The starting design is an 83-residue helical minibinder, modelled against a YdhG-like domain-containing protein from the Terrabacteria group.

Target: MERTNLSIESFLETVEAERLEDIQTLLKLGTELTLKEPKMWGTIVGYGSLHYKYKTGHEGDMPLFGFANRKNAITLYLSYDLEQYEILMDLGKYKIGKSCLYIKKLSDIDMDVLKELIQLGIKETLELDFITDNEERI

Starting design: MRRIVELARRLAEEKGEQQVLDAYRQIEDLARRYERAGGEERRRLRREVIIAVSFFSALYAFSDDEDSPDYRELVRLHREFKQ

Modelled complex:
Amino acid sequence: MERTNLSIESFLETVEAERLEDIQTLLKLGTELTLKEPKMWGTIVGYGSLHYKYKTGHEGDMPLFGFANRKNAITLYLSYDLEQYEILMDLGKYKIGKSCLYIKKLSDIDMDVLKELIQLGIKETLELDFITDNEERI
Amino acid sequence: MRRIVELARRLAEEKGEQQVLDAYRQIEDLARRYERAGGEERRRLRREVIIAVSFFSALYAFSDDEDSPDYRELVRLHREFKQ
Repeated sequence: MERTNLSIESFLETVEAERLEDIQTLLKLGTELTLKEPKMWGTIVGYGSLHYKYKTGHEGDMPLFGFANRKNAITLYLSYDLEQYEILMDLGKYKIGKSCLYIKKLSDIDMDVLKELIQLGIKETLELDFITDNEERI
Repeated sequence: MRRIVELARRLAEEKGEQQVLDAYRQIEDLARRYERAGGEERRRLRREVIIAVSFFSALYAFSDDEDSPDYRELVRLHREFKQ
């Protein structure tokens, strides 16, 4: 997966008025938690960049954390194994996939729990032995 | 384990995206080593397979939604294998 040259400003022009405040809140939160600027990865707003390299020799890049503005939900890409976290019970109103979270609006969820989930997902992913952080030396 | 590998193969071939295919091949390689291993090596490889399937599932979700019947079955079998 590669970053695109699409701007965050262009992405914001596509966001429906009722979601704009929530999307801007997520943009700020992502920068706060990663100390990185958001970039577009296709349709995904992503923070940071990790590199994976398999023993088979295959490799690629992906963001550490991201979200997308989908027609029916805001989709949050938090962890490769989201279901393992018990604090999901305290998050609020959402739908869960294996590796992503679907919400209608941020007021449906506890933002402190979301912040912790994002931090846990980043930490867990960076601990994988086939992962390196493209944008951090330590 | 055989069923997990077969579902990953089908999903990767249907998607046709290189990063998903690469993730499937990692699962296939680890699964072959797991089947031939014993003792401590087998326990280590079991953990590696579990993680590889999780990562495959995440990469798959980046480019599509999660409503495929094969994807749901893979997730179910993965949960059982982790037990």

The binder's third helix lies along the middle of the site. Its Phe55 sits among the target's Tyr52, Tyr54, Met62, Tyr80, Phe130 and Ile131, and its Phe62 against the target's Met1, Ile44, Met62, Pro63 and Tyr77. On one flank, helix 2 runs past target residues 54 to 58. On the other, helix 4 forms salt bridges with the target's Asp81 and Glu83.

All structures and binding effects here are computed estimates, not measurements. Each mutant is built on and compared with the template, meaning the best design so far. Edits always refer to binder residues.

Problem: What does Ser57Phe do on helix 3?

Solution: It brings a predicted gain and becomes the template. Both side chains pack against the target's Lys98, but a ring can presumably cover more of lysine's long hydrocarbon stem than serine can.

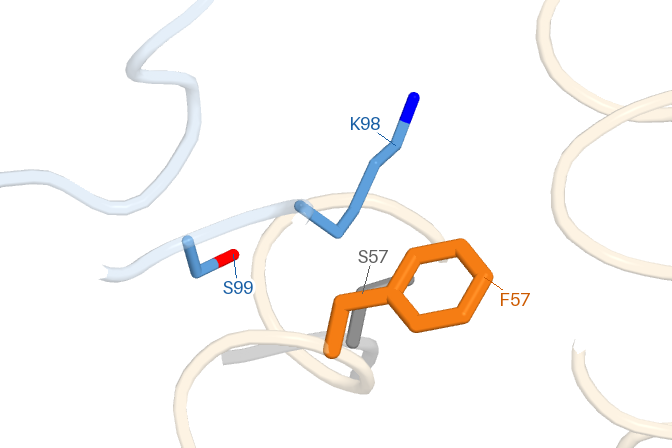
Ser57Phe beside the target's Lys98 and Ser99, with the old side chain gray, the new one orange and target residues blue. These views use one predicted model apiece and draw its polar contacts as dashes; the description keeps to bonds found in a majority of the models.

Problem: How do Gln19Glu and Asp22Glu fare together on helix 2?

Solution: The predicted loss is large. Glu22 adds a hydrogen bond to the target's His58. Glu19 keeps a bond to the backbone of target Met1, but gives up packing on it and all contact with Tyr52 and Asp61. Glutamate lacks glutamine's hydrogen bond donor, which may matter, though either edit could be responsible.

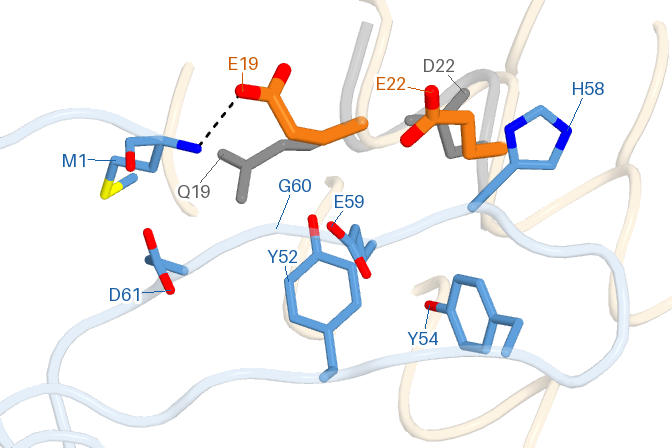
Gln19Glu and Asp22Glu with the target's Met1, Tyr52, His58 and Asp61.

Problem: What about Ile51Lys with Ala61Phe, both on helix 3?

Solution: This mutant scores far below the template, and no reliable bound arrangement emerges. Ile51 had rested on the target's Leu128 and Phe130, an oily patch poorly suited to a charge. Ala61 only grazed the target's Tyr77 and Cys100, but a ring may not fit there.

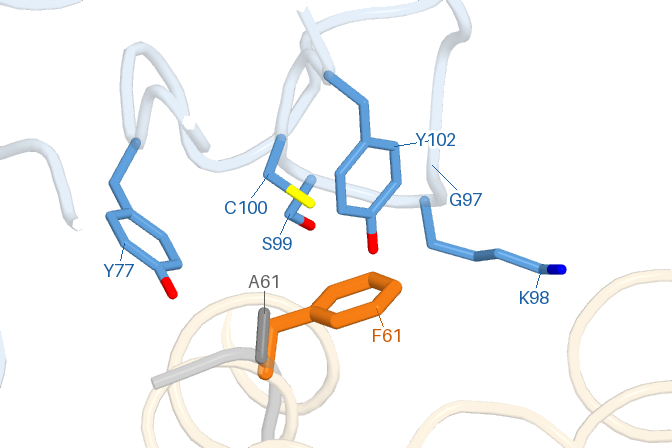
Ala61Phe near the target's Tyr77, Cys100 and Tyr102.

Problem: What happens with Asp22Asn alone?

Solution: The predicted effect is negative. Asparagine keeps the packing on target His58 and even adds a hydrogen bond to it, so the contacts do not explain the loss.

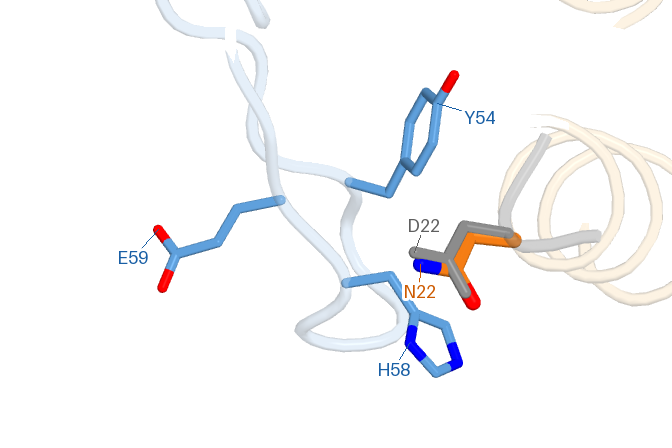
Asp22Asn beside the target's Tyr54, His58 and Glu59.

Problem: How does the complex respond to Gln26Phe on helix 2 and Leu59Glu on helix 3?

Solution: The pair is predicted to destabilize it severely, leaving the binder's placement uncertain. Gln26 had packed on the target's Tyr54, and Leu59 on its Tyr52. Burying a carboxylate in place of leucine is plausibly costly, although the new ring could also contribute.

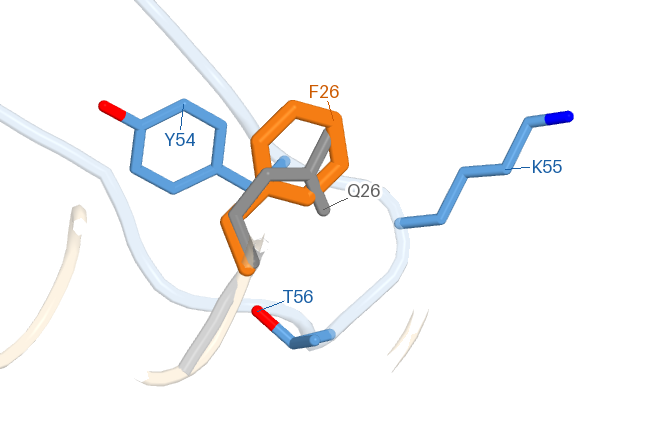
Gln26Phe, overlaid on the template's pose, with the target's Tyr54, Lys55 and Thr56.

Problem: What does Ala61Lys do by itself?

Solution: It gives a predicted loss. Lysine packs on the target's Cys100 and hydrogen bonds to its Tyr102, where alanine made only glancing contact. Perhaps those additions do not repay the cost of confining a long, charged side chain.

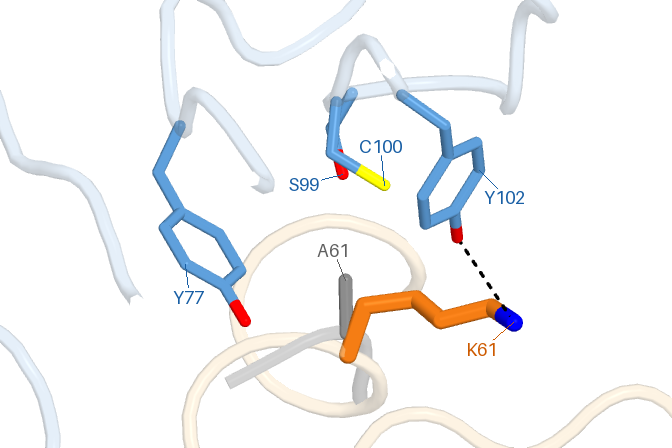
Ala61Lys with the target's Tyr77, Cys100 and Tyr102.

Problem: How do Ser54Glu and Leu59Arg work out on helix 3?

Solution: They score far below the template. Ser54 had packed on the target's Tyr80, whereas Glu54 lies against its Asp81, a likely source of repulsion. Arg59 trades target Tyr52 for Met62, bringing charge into nonpolar surroundings. The binder's Ile51 also loses touch with target Leu128.

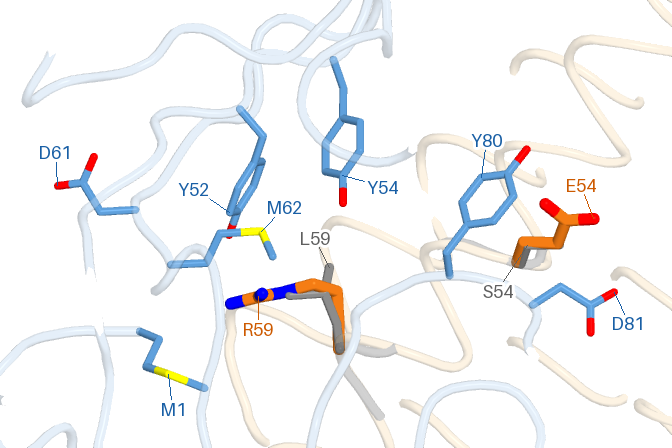
Ser54Glu and Leu59Arg with the target's Tyr52, Met62, Tyr80 and Asp81.

Problem: What follows from Ala61Val plus Asp64Leu, in the loop after helix 3?

Solution: A large predicted loss follows. Valine packs on the target's Tyr77 and Cys100, but the binder's Ala58 comes away from target Tyr80, perhaps a sign of crowding. Leu64 gives up a salt bridge to the target's Arg70, which the binder's Asp65 takes over.

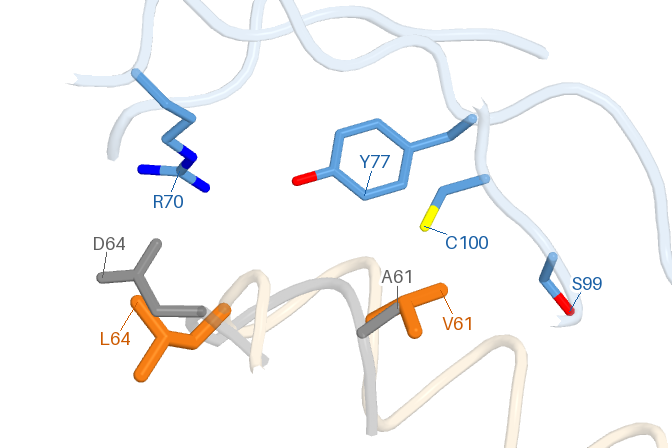
Ala61Val and Asp64Leu with the target's Arg70, Tyr77 and Cys100.

Problem: What is the effect of Asp65Asn in the same loop?

Solution: The prediction is essentially unchanged, and the template stays. Aspartate's hydrogen bond to the target's Tyr102 disappears without a lasting replacement, suggesting that it contributes little.

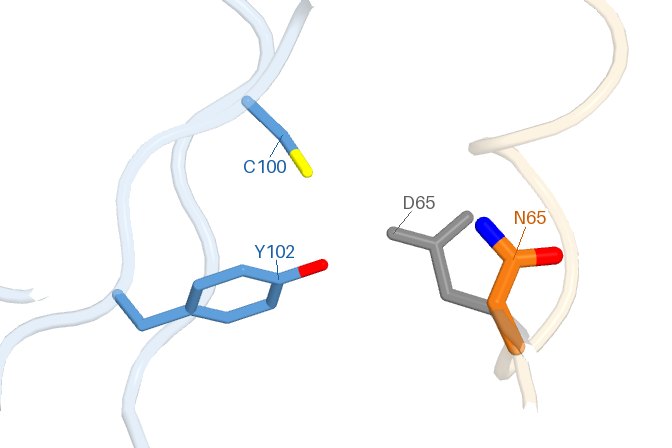
Asp65Asn near the target's Cys100 and Tyr102.

Problem: How does Phe55Ile on helix 3 fare with Tyr71Glu on helix 4?

Solution: The predicted effect is strongly negative, with no dependable binding pose. Phe55 had bridged the target's Tyr52, Tyr54, Met62, Phe130 and Ile131, while Tyr71 only brushed its Lys98. Losing the central ring is the likelier cause, but the edits are not tested separately.

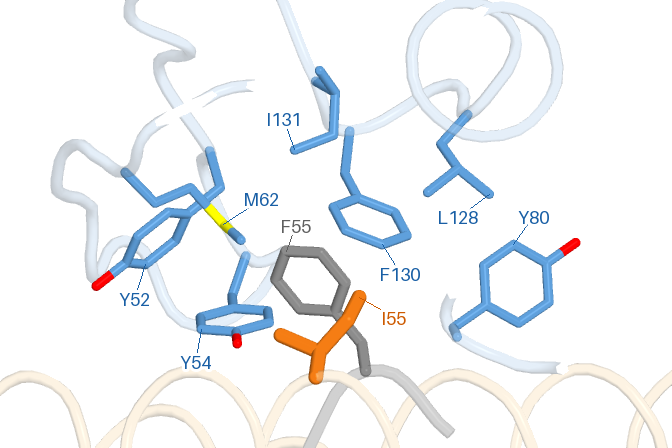
Phe55Ile among the target's Tyr52, Tyr54, Met62, Phe130 and Ile131.

Problem: What about Glu48Tyr on helix 3 and Arg79Tyr on helix 4?

Solution: Together they score far below the template, and the binder finds no convincing position. Glu48 had sat at the fringe of the target's Lys55, and Arg79 had formed a salt bridge with its Glu83. Tyrosine supplies neither complementary charge, a possible reason for the loss.

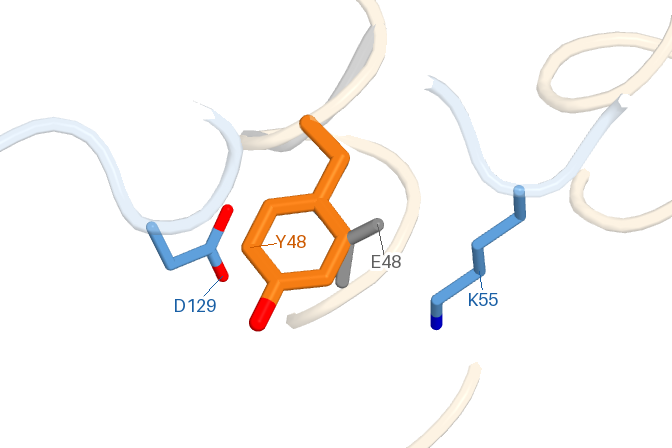
Glu48Tyr, overlaid on the template's pose, near the target's Lys55 and Asp129.

Problem: What does Phe57Leu do?

Solution: It is predicted to destabilize the complex greatly, and the pose becomes unreliable. Phenylalanine had lain against the target's Lys98. Since it outperforms both serine and leucine, its flat aromatic face probably matters more than greasiness alone.

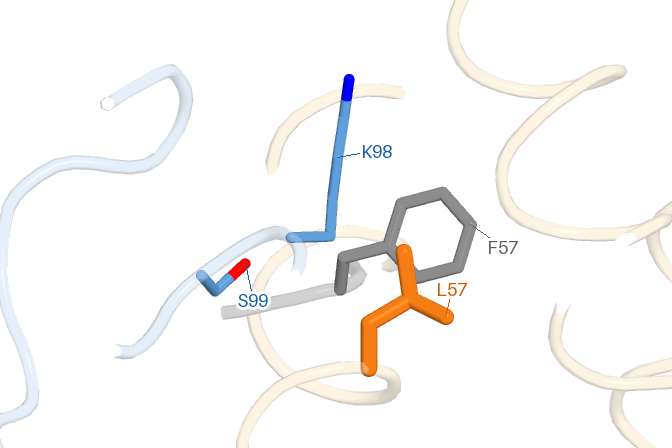
Phe57Leu beside the target's Lys98 and Ser99.

Problem: How do Phe62Tyr on helix 3 and Asp65Pro in the loop perform?

Solution: The pair is predicted to stabilize the complex and becomes the template. Tyr62 keeps all of phenylalanine's packing partners, and its backbone now hydrogen bonds to the target's Arg70. Pro65 only skims target Tyr102, where aspartate had a hydrogen bond, but may stiffen the loop. The binder's Phe55 also picks up target Leu128. The credit cannot be divided between the edits.

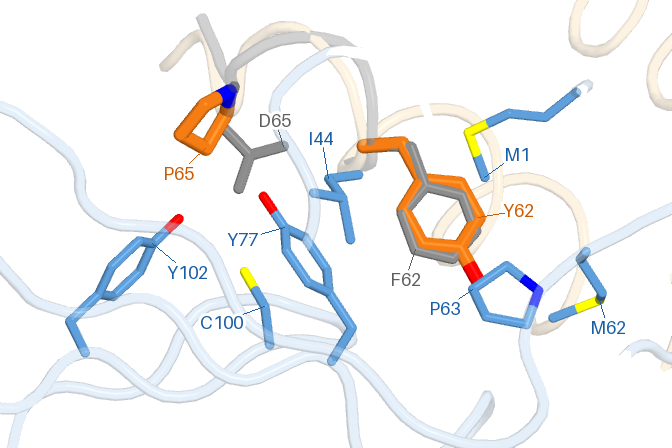
Phe62Tyr and Asp65Pro with the target's Met1, Ile44, Met62, Tyr77 and Tyr102.

Problem: What comes of Ala58Leu and Leu59Phe, neighbors on helix 3?

Solution: The mutant scores about level with the template and is not kept. Position 58 shifts from the target's Tyr80 to its Tyr77 and Ser99, while Phe59 keeps target Tyr52 and adds Met62. However, the binder's Phe55 exchanges target Tyr52 and Tyr54 for Tyr80. The extra bulk seems mainly to redistribute the packing.

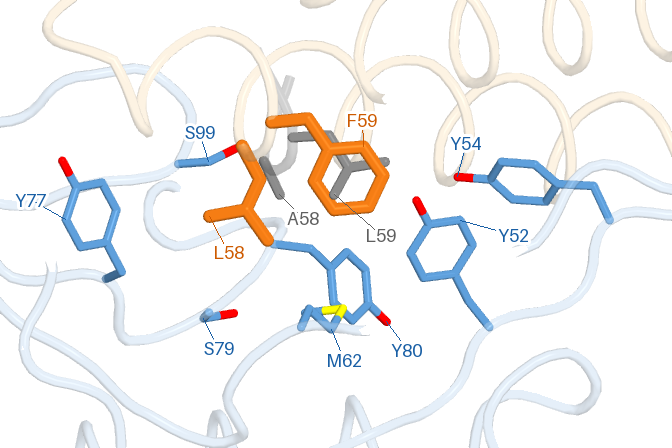
Ala58Leu and Leu59Phe with the target's Tyr52, Met62, Tyr77, Tyr80 and Ser99.

Problem: What do Arg25Tyr and Asp29Tyr do on helix 2?

Solution: Their predicted effect is positive, and both enter the template. Tyr25 packs on the target's His58, as arginine did, and Tyr29 covers target Lys55 as well as Thr56. The binder's Asp22 gains target Tyr54 and its Gln26 bonds to the backbone of target Lys55, although its Gln19 loses some contacts. Broad rings may seat this helix better.

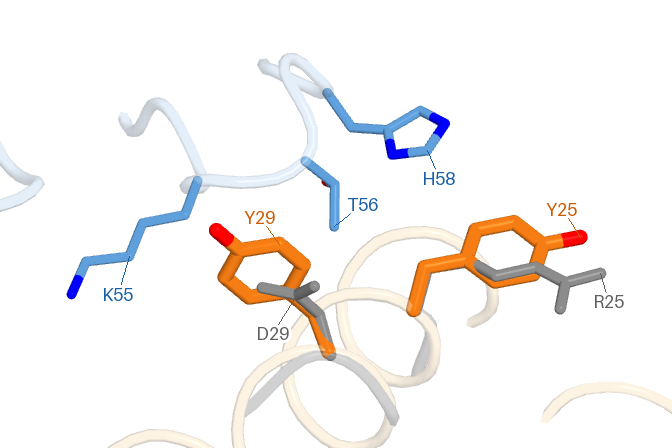
Arg25Tyr and Asp29Tyr with the target's Lys55, Thr56 and His58.

Problem: How does Gln26Val fare alongside Tyr62Phe?

Solution: The result is a predicted loss. Valine still packs on the target's Tyr54 but cannot make glutamine's hydrogen bond to the Lys55 backbone, and the binder's Tyr29 loses that lysine too. Phe62 preserves the ring's packing, though the backbone bond to target Arg70 is gone.

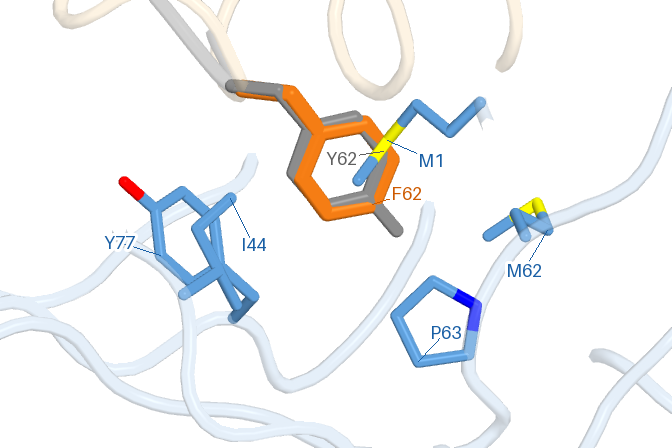
Tyr62Phe among the target's Met1, Ile44, Met62, Pro63 and Tyr77.

Problem: And Tyr62Phe with Arg44Phe, on helix 3?

Solution: This pair scores below the template. Removing Arg44 takes a like charge away from the target's Lys55, but Phe44 finds no steady partner, and the binder's Glu48 loses its salt bridge to that lysine. Phe62 retains both its packing and the Arg70 bond here, so that bond does not appear to depend on tyrosine.

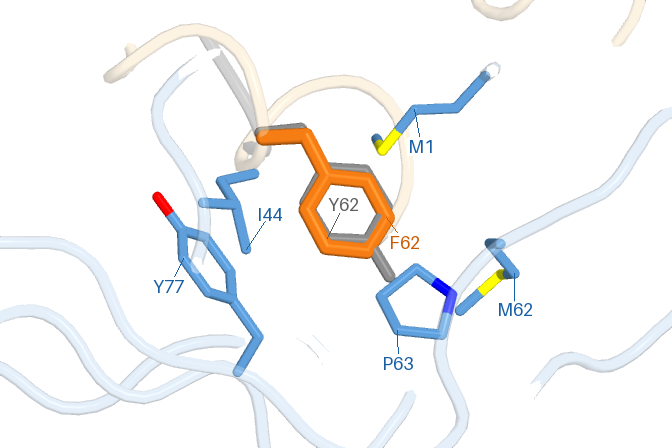
Tyr62Phe with the target's Met1, Ile44, Met62, Pro63 and Tyr77.

Problem: What is the effect of Glu48Asn with Ile51Met on helix 3?

Solution: They are predicted to destabilize the complex. Methionine packs on the target's Leu128 and Phe130 as isoleucine did, while asparagine forfeits the salt bridge to its Lys55. That is the visible cost, though methionine's flexibility may add to it.

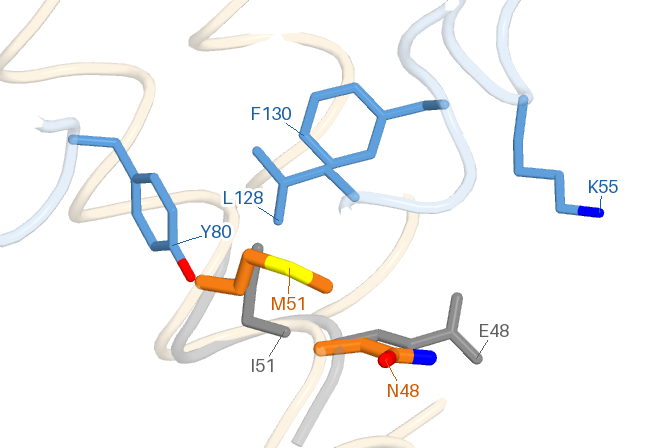
Glu48Asn and Ile51Met with the target's Lys55, Leu128 and Phe130.

Problem: How do Tyr62Ile and Arg79Trp turn out?

Solution: They give a predicted loss. Isoleucine still packs on the target's Met1 and Ile44, but no longer on Met62, Pro63 or Tyr77, although its backbone gains a bond to Tyr77. Tryptophan drops the salt bridge to target Glu83 and makes no lasting contact. Both changes plausibly hurt.

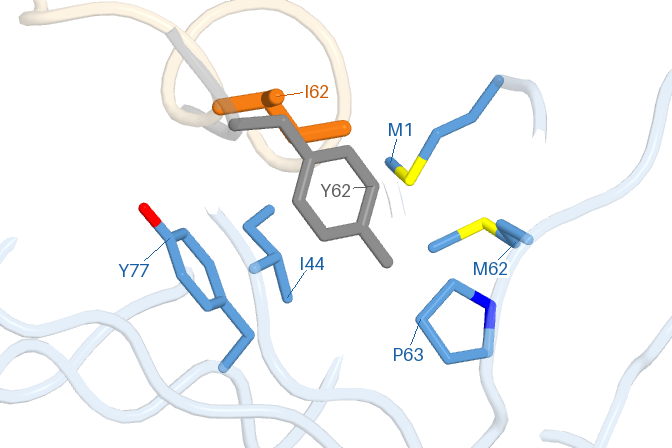
Tyr62Ile among the target's Met1, Ile44, Met62, Pro63 and Tyr77.

The best design carries Arg25Tyr, Asp29Tyr, Ser57Phe, Phe62Tyr and Asp65Pro. It scores far above the start, with a confidently predicted interface.

Final design: MRRIVELARRLAEEKGEQQVLDAYYQIEYLARRYERAGGEERRRLRREVIIAVSFFFALYAYSDPEDSPDYRELVRLHREFKQ

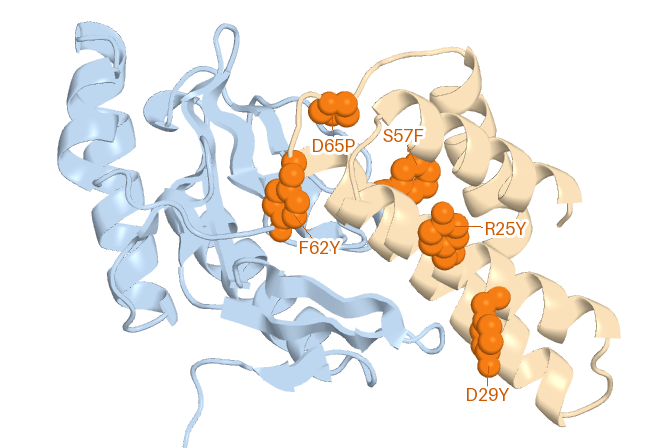
The final complex, with the target pale blue, the binder pale orange and side chains that differ from the start as orange spheres.

So what does this target want? The predictions favor a nonpolar helix 3 with aromatic anchors: Phe55 in the cluster around the target's Tyr52, Met62 and Phe130, Tyr62 between the target's Ile44 and Tyr77, and Phe57 against its Lys98. Phe57 has the cleanest evidence, since it is tested alone. Hydrophobic residues at binder positions 51 and 59 and small ones at 54 and 61 complete this face, with proline accepted at 65 in the loop.

On the flanks, the predictions favor binder tyrosines at 25 and 29, glutamines at 19 and 26, and aspartate at 22. They also favor keeping the binder's Glu48, Asp64 and Arg79, which have formed salt bridges with the target's Lys55, Arg70 and Glu83. Much of this rests on paired edits, so it is tentative. The changes to avoid, by these predictions, are adding charge to the nonpolar face, enlarging Ala61, and swapping the aromatic anchors for aliphatic side chains.